Scientist: The target is a chaperone DnaJ C-terminal domain-containing protein from Gemmatimonadota, possibly just one domain: MMLQVEPDRFFRRDGLDVVCTVPVNLAQALLGSKIKVKTLDGRRVVLRIPPGTKPGQKFRIAGQGIEKNGRRGDQYVEVQVDIPEHLTPEQEAAVKAFAERSGMRY

The starting binder is a nanobody, numbered sequentially rather than by an antibody scheme: DVQLQASGGGSVQAGGSLRLSCVASQNVFGRGPEGWYRQVPGSQRERVALIIDGDPVYAGSVEGRFTISRDNAKNSIYLQMNNLKPEDSAVYYCRALADNDYWGQGTQVTVSS

Where does it sit?

Colleague: On a patch of strands and loops, where the target's hydrophobic Phe11, Leu40 and Ile66 lie among charged residues such as Lys38 and Asp41. All three binder CDR loops and part of its framework make contact. Every structure and binding effect here is computed rather than measured.

Scientist: With that design as the reference, what does changing binder Asp101 to Asn do to binding?

Colleague: It weakens predicted binding. In CDR3, Asp101 forms a salt bridge with target Lys38. Asn keeps the size but drops the charge, a likely cause, though the mutant cannot be placed reliably on the target.

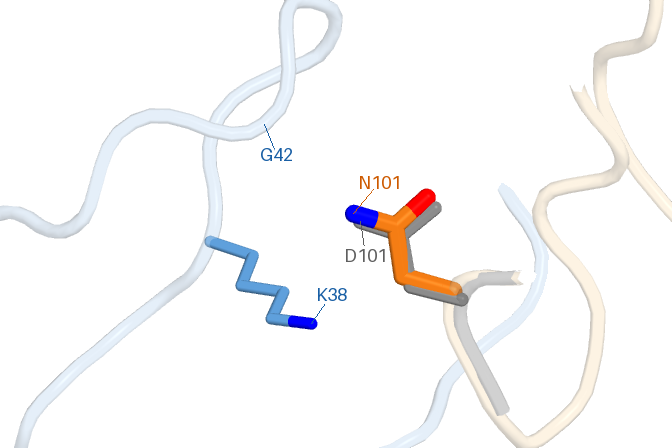
Asp101 to Asn, with the old side chain gray, the new one orange, and target Lys38 and Gly42 blue. In every panel, a dashed line is a polar contact in that particular model; the text goes by what most predictions agree on, which may be fewer bonds.

Scientist: Would Asp53 to Pro strengthen the binder's grip?

Colleague: No, predicted binding stays roughly where it was. Asp53 in CDR2 only grazes target Arg12 and Arg13, whereas Pro rests against target Phe11. Its neighbours engage target Arg13, but other contacts with target Leu40 and Phe11 disappear, perhaps cancelling the gain.

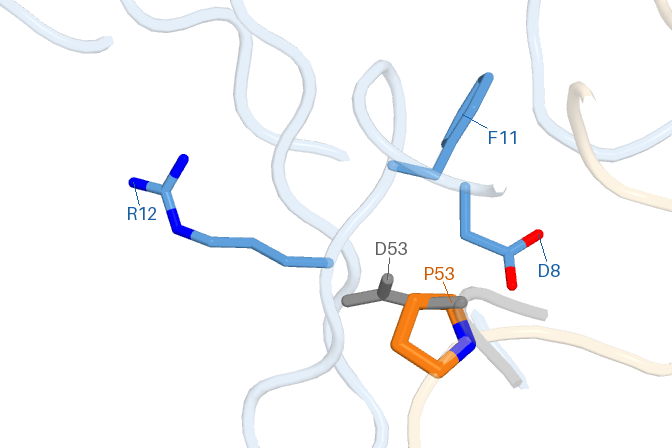
Asp53 to Pro, with target Asp8, Phe11 and Arg12.

Scientist: Does the binder do better with Pro33 to Lys?

Colleague: No, it is predicted to bind worse. Pro33 in CDR1 lies against target Phe11 and Leu40, and the mutant finds no dependable placement. A long, charged side chain probably suits that hydrophobic patch poorly.

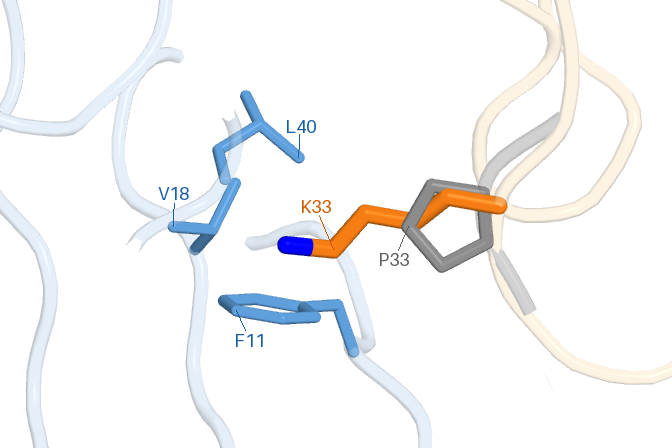
Pro33 to Lys, with target Phe11, Val18 and Leu40.

Scientist: I'm considering ordering a mutant with Ile52 to Phe, Asp53 to Gly and Leu97 to Met. Is it better or worse than the reference?

Colleague: Neither; predicted binding is about the same. In CDR2, Phe52 keeps target Leu40 and Ile66 and adds target Phe11, Arg12, Arg13 and Val18, while Gly53 makes no lasting contact. Met97 in CDR3 keeps target Phe11 and adds Lys38. The contacts don't explain why the broader footprint brings nothing.

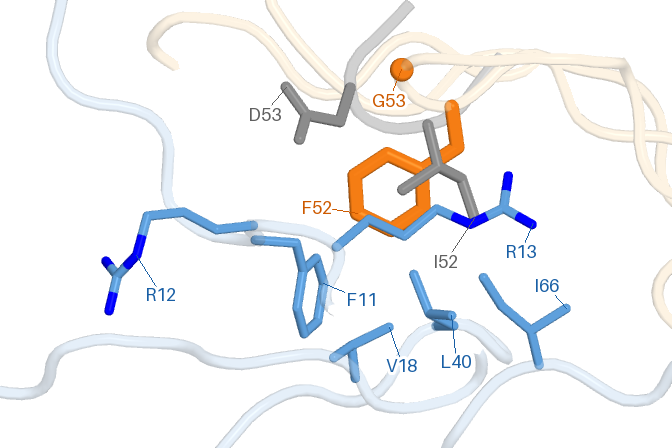
Ile52 to Phe and Asp53 to Gly, with target Phe11, Arg12, Arg13, Val18, Leu40 and Ile66.

Scientist: Could Arg31 to Ile cost the binder some grip?

Colleague: No, the modelled grip stays as before. Arg31 in CDR1 merely brushes target Phe10, while Ile meets target Val5, a hydrophobic pairing apparently too small to matter.

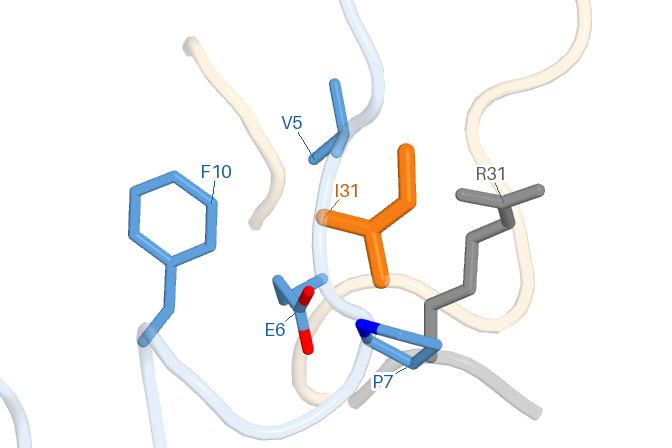
Arg31 to Ile, with target Val5, Glu6, Pro7 and Phe10.

Scientist: What does Arg31 to Tyr do?

Colleague: Nothing notable; computed binding holds steady. Tyr lies against target Pro7 and pairs its backbone with that of target Asp8, while binder Trp103 reaches target Gly42. Position 31 seems tolerant of quite different side chains.

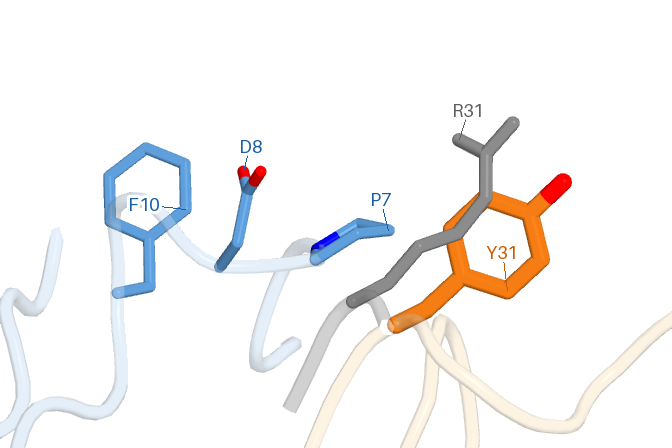
Arg31 to Tyr, with target Pro7, Asp8 and Phe10.

Scientist: Would Arg31 to Lys, Leu50 to Val and Asp55 to Tyr together strengthen the grip?

Colleague: No, they weaken the predicted grip and leave the binder's placement uncertain. In the reference, Leu50 of CDR2 presses against target Leu40, while Arg31 and Asp55 only skim target Phe10 and Arg13, respectively. The shorter Val might lose that packing, but no substitution can be blamed alone.

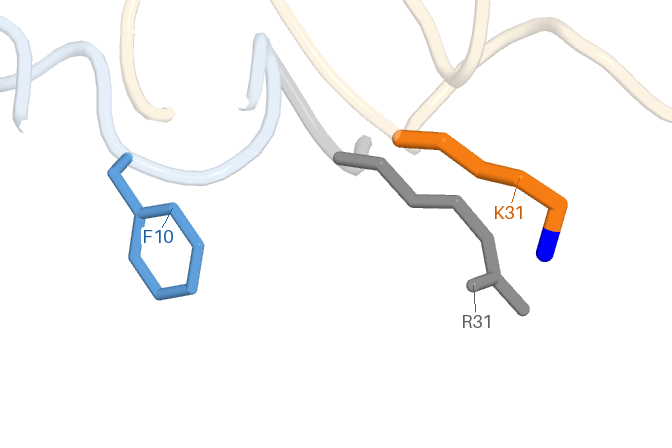
Arg31 to Lys, with target Phe10.

Scientist: Does it bind better with Val57 to Thr?

Colleague: Yes, predicted binding is better, and this becomes the reference. Both Val and Thr at this CDR2 position contact target Ile66, but binder Asp53 now settles against target Arg13 and hydrogen-bonds to its backbone. Thr keeps the branched shape and adds a hydroxyl, which may suit the polar edge of the patch.

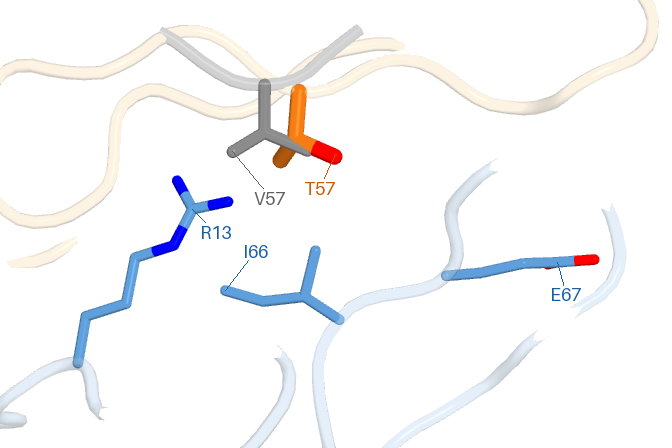
Val57 to Thr, with target Arg13, Ile66 and Glu67.

Scientist: If I order Ala98 to Gln on top of that, should I expect better or worse binding?

Colleague: Neither; the prediction is about the same. Ala98 in CDR3 grazes target Arg9, and Gln only brushes target Asp8, Phe10 and Lys38. Binder Leu97 gains target Phe10, and the binder's Asp99 backbone bonds to target Lys38, without evident benefit.

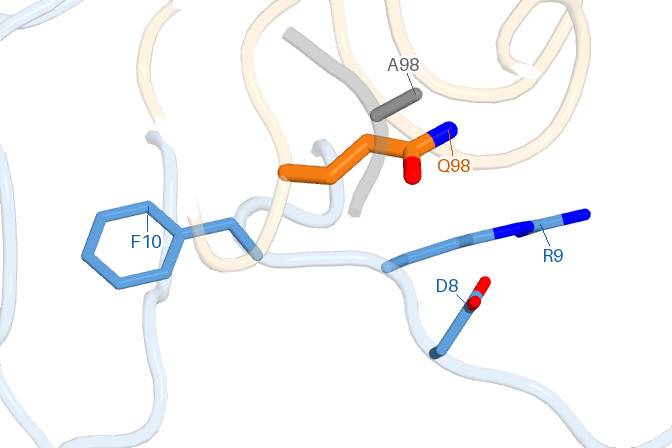
Ala98 to Gln, with target Asp8, Arg9 and Phe10.

Scientist: Could Gly32 to Asp loosen the grip?

Colleague: No, the expected grip is unchanged. Gly32 in CDR1 hardly reaches target Arg9, whereas Asp forms a salt bridge with it, as does binder Asp53. Binder Leu97 gains target Phe10, but framework Tyr37 stops packing against target Leu40, which may offset the additions.

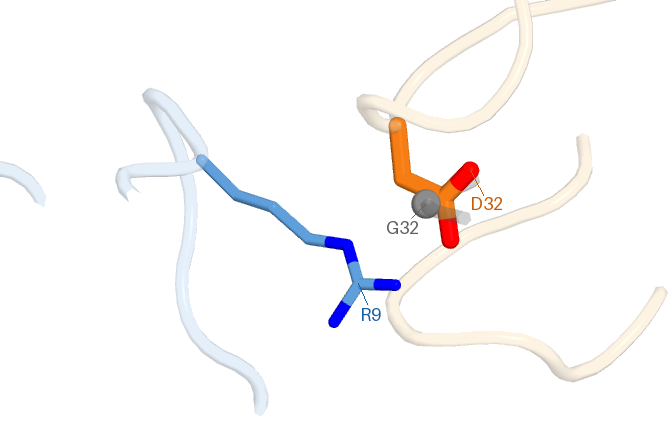
Gly32 to Asp, with target Arg9.

Scientist: What does Ala98 to Pro do to binding?

Colleague: It weakens modelled binding. Like Ala, Pro only skims the target loop around Arg9, and binder Tyr37 loses its packing against target Leu40. That loss is tolerated in the previous mutant, so proline's constraint on the CDR3 backbone may matter more.

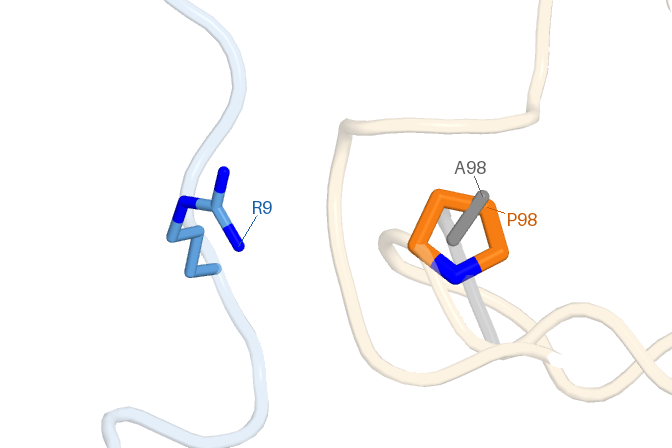
Ala98 to Pro, with target Arg9.

Scientist: Would Pro33 to Gly, Ala98 to Lys and Asn100 to Gln tighten the hold?

Colleague: Yes, they strengthen predicted binding, and all three join the reference. Gly33 gives up proline's contacts with target Phe11 and Leu40, Lys98 has no stable partner, and Gln100 in CDR3 just reaches target Lys38. Binder Asp53 gains a salt bridge to target Arg9 and binder Leu97 meets target Phe10, while binder Tyr37 and Arg95 lose contacts with target Leu40. The loops may be resettling, but the credit cannot be divided.

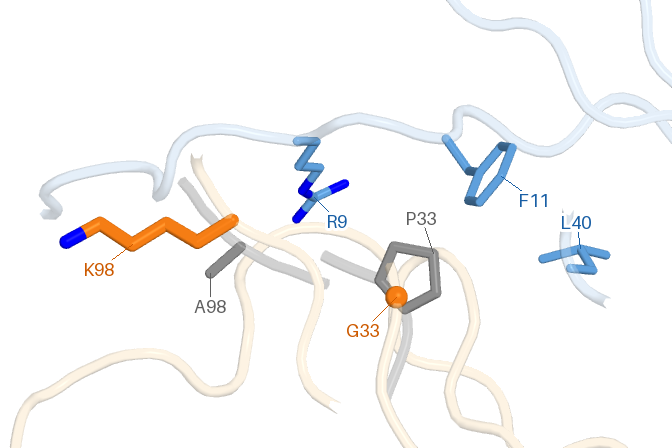
Pro33 to Gly and Ala98 to Lys, with target Arg9, Phe11 and Leu40.

Scientist: Is binding better with Asp99 to Glu?

Colleague: No, it is predicted to be about the same. Asp99 in CDR3 grazes target Lys38; in the mutant, the backbones of Glu99 and Lys98 both hydrogen-bond to that lysine. The charge is unchanged, and the extra length seems to add little.

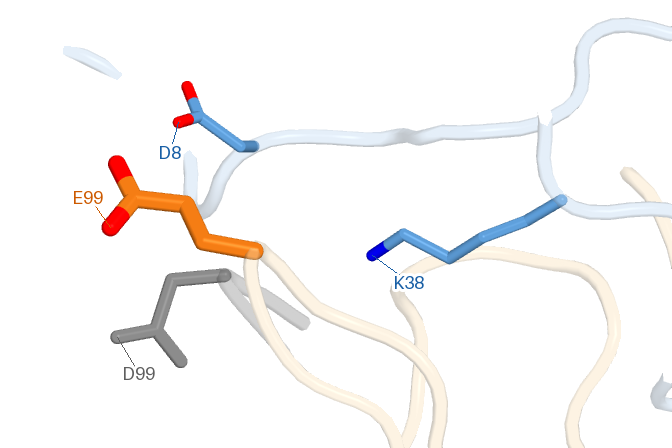
Asp99 to Glu, with target Asp8 and Lys38.

Scientist: Suppose I order Asp101 to Ser. Better or worse than the reference?

Colleague: Worse; predicted binding drops. Here both Asp and Ser only brush target Lys38, and the mutant even adds contacts with target Asp8, Arg13 and Arg43, so contacts don't explain it. Since Asn also fares worse, the negative charge probably helps even without a steady salt bridge.

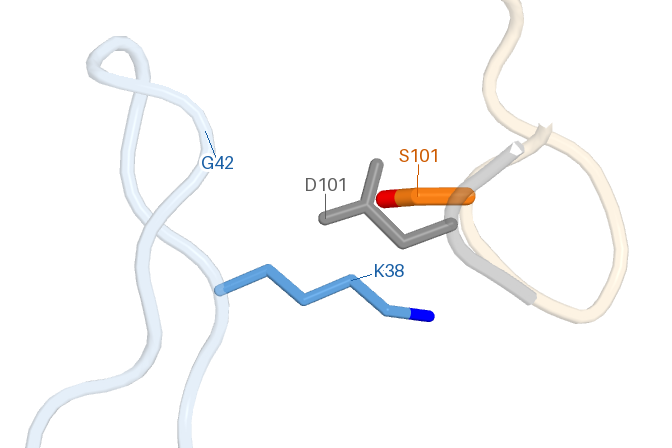
Asp101 to Ser, with target Lys38 and Gly42.

Scientist: Could Leu97 to Gly cost some grip?

Colleague: No, the modelled grip tightens, making this the reference. Leu97 lies against target Phe10, Phe11 and Lys38. Without its side chain, the backbones of binder Gly97 and Lys98 hydrogen-bond to target Lys38, and that of binder Asp99 to target Arg44. Removing bulk plausibly lets CDR3 approach these strands, although binder Arg95 ends up near the similarly charged target Lys38.

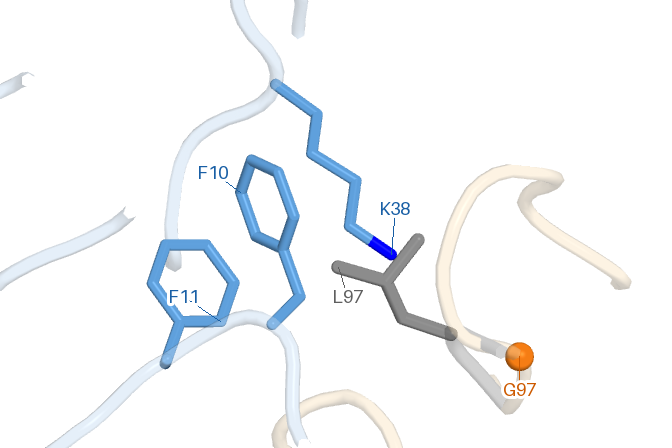
Leu97 to Gly, with target Phe10, Phe11 and Lys38.

Scientist: What do Gly54 to Phe, Arg95 to Tyr and Lys98 to Arg do together?

Colleague: They greatly weaken predicted binding, leaving no trustworthy bound arrangement. In the reference, Gly54 of CDR2 grazes target Arg9. Arg95 of CDR3 bonds to the backbone of target Thr39 and rests on target Gly42, and binder Lys98 now forms a salt bridge with target Asp8. Added bulk or a lost hydrogen bond could be responsible, but the effects are inseparable.

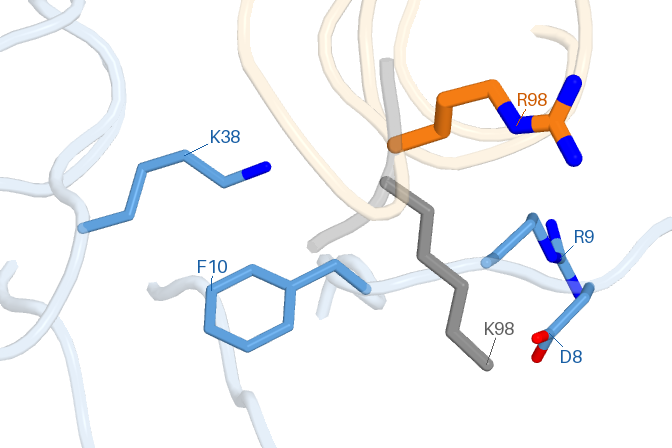
Lys98 to Arg, with target Asp8, Arg9, Phe10 and Lys38.

Scientist: Would Gly32 to Ser strengthen the grip?

Colleague: Yes, it strengthens computed binding and is kept. Gly only skims target Phe10, Phe11 and Lys38. Ser nestles against target Arg9 and Phe11 and hydrogen-bonds to the latter's backbone, while binder Asp53 adds packing against target Arg9. A small hydrogen-bond donor seems to fit here, though the neutral result for Asp comes from a different reference.

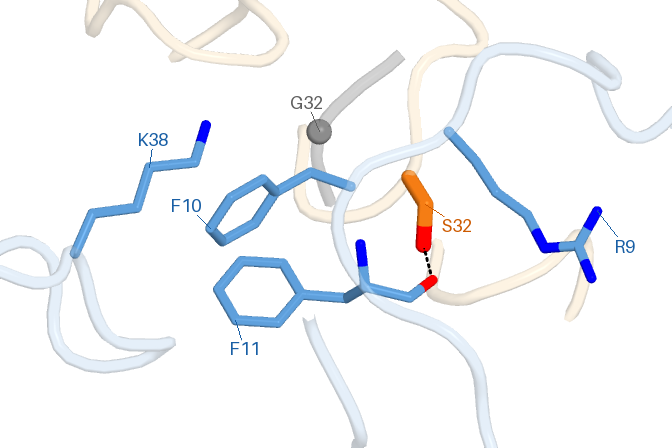
Gly32 to Ser, with target Arg9, Phe10, Phe11 and Lys38.

Scientist: I'm weighing an order for Pro56 to Leu, Arg95 to Asn and Lys98 to Tyr. Does that mutant bind better or worse?

Colleague: Far worse; predicted binding drops sharply. Position 56 in CDR2 has no lasting contact either way. Asn95 bonds to target Lys38 instead of Thr39. Tyr98 keeps target Phe10 and bonds to target Arg44, but loses the salt bridge to target Asp8 and the bond to target Lys38. Despite new hydrogen bonds elsewhere, binder Ser32 leaves target Phe11 and binder Ile52 leaves target Ile66. Both large drops involve positions 95 and 98, which implicates them without isolating either.

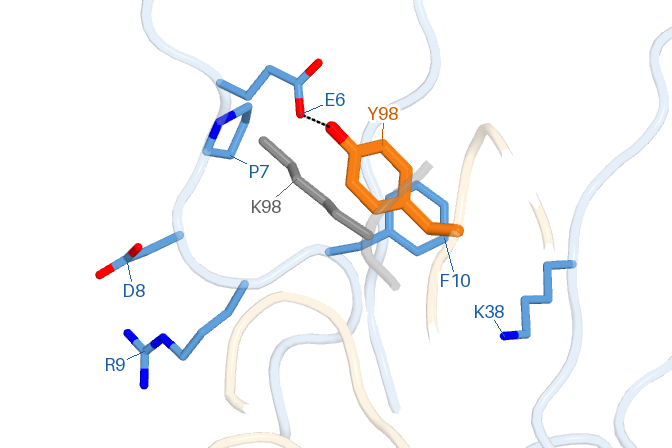
Lys98 to Tyr, with target Glu6, Pro7, Asp8, Arg9, Phe10 and Lys38.

Scientist: Which design is best overall?

Colleague: The one carrying Gly32 to Ser, Pro33 to Gly, Val57 to Thr, Leu97 to Gly, Ala98 to Lys and Asn100 to Gln, predicted to bind far better than the start: DVQLQASGGGSVQAGGSLRLSCVASQNVFGRSGEGWYRQVPGSQRERVALIIDGDPTYAGSVEGRFTISRDNAKNSIYLQMNNLKPEDSAVYYCRAGKDQDYWGQGTQVTVSS

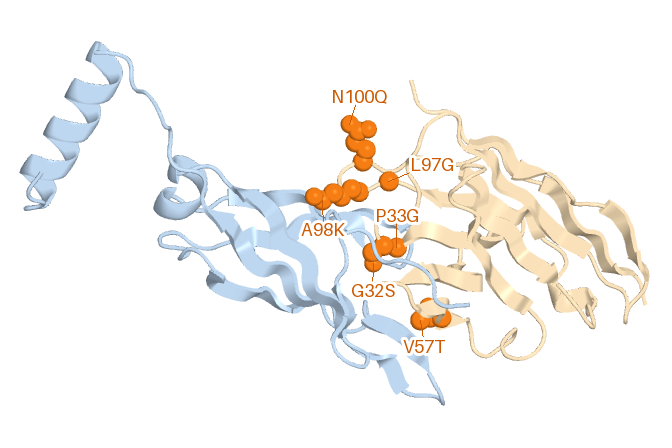
The final complex, with the target pale blue, the binder pale orange and side chains that differ from the start as orange spheres.

Scientist: So what does this target want from a binder?

Colleague: The predictions favor covering target Leu40 and Ile66 with binder Tyr37, Leu50, Ile52 and the more polar Thr57. Around them, the favored design pairs opposite charges: binder Asp53, Asp55 and Asp101 face target Arg9, Arg13 and Lys38, respectively, and binder Arg47 and Lys98 face target Asp41 and Asp8.

They also favor small loop residues that allow backbone hydrogen bonds, notably binder Ser32 beside target Phe11 and binder Gly97 beside target Lys38. Extra contact from larger side chains is not enough in itself. In the binder, they disfavor neutralizing Asp101, placing Lys at 33 or Pro at 98, and, less certainly, shortening Leu50 or replacing Arg95 and Lys98 together.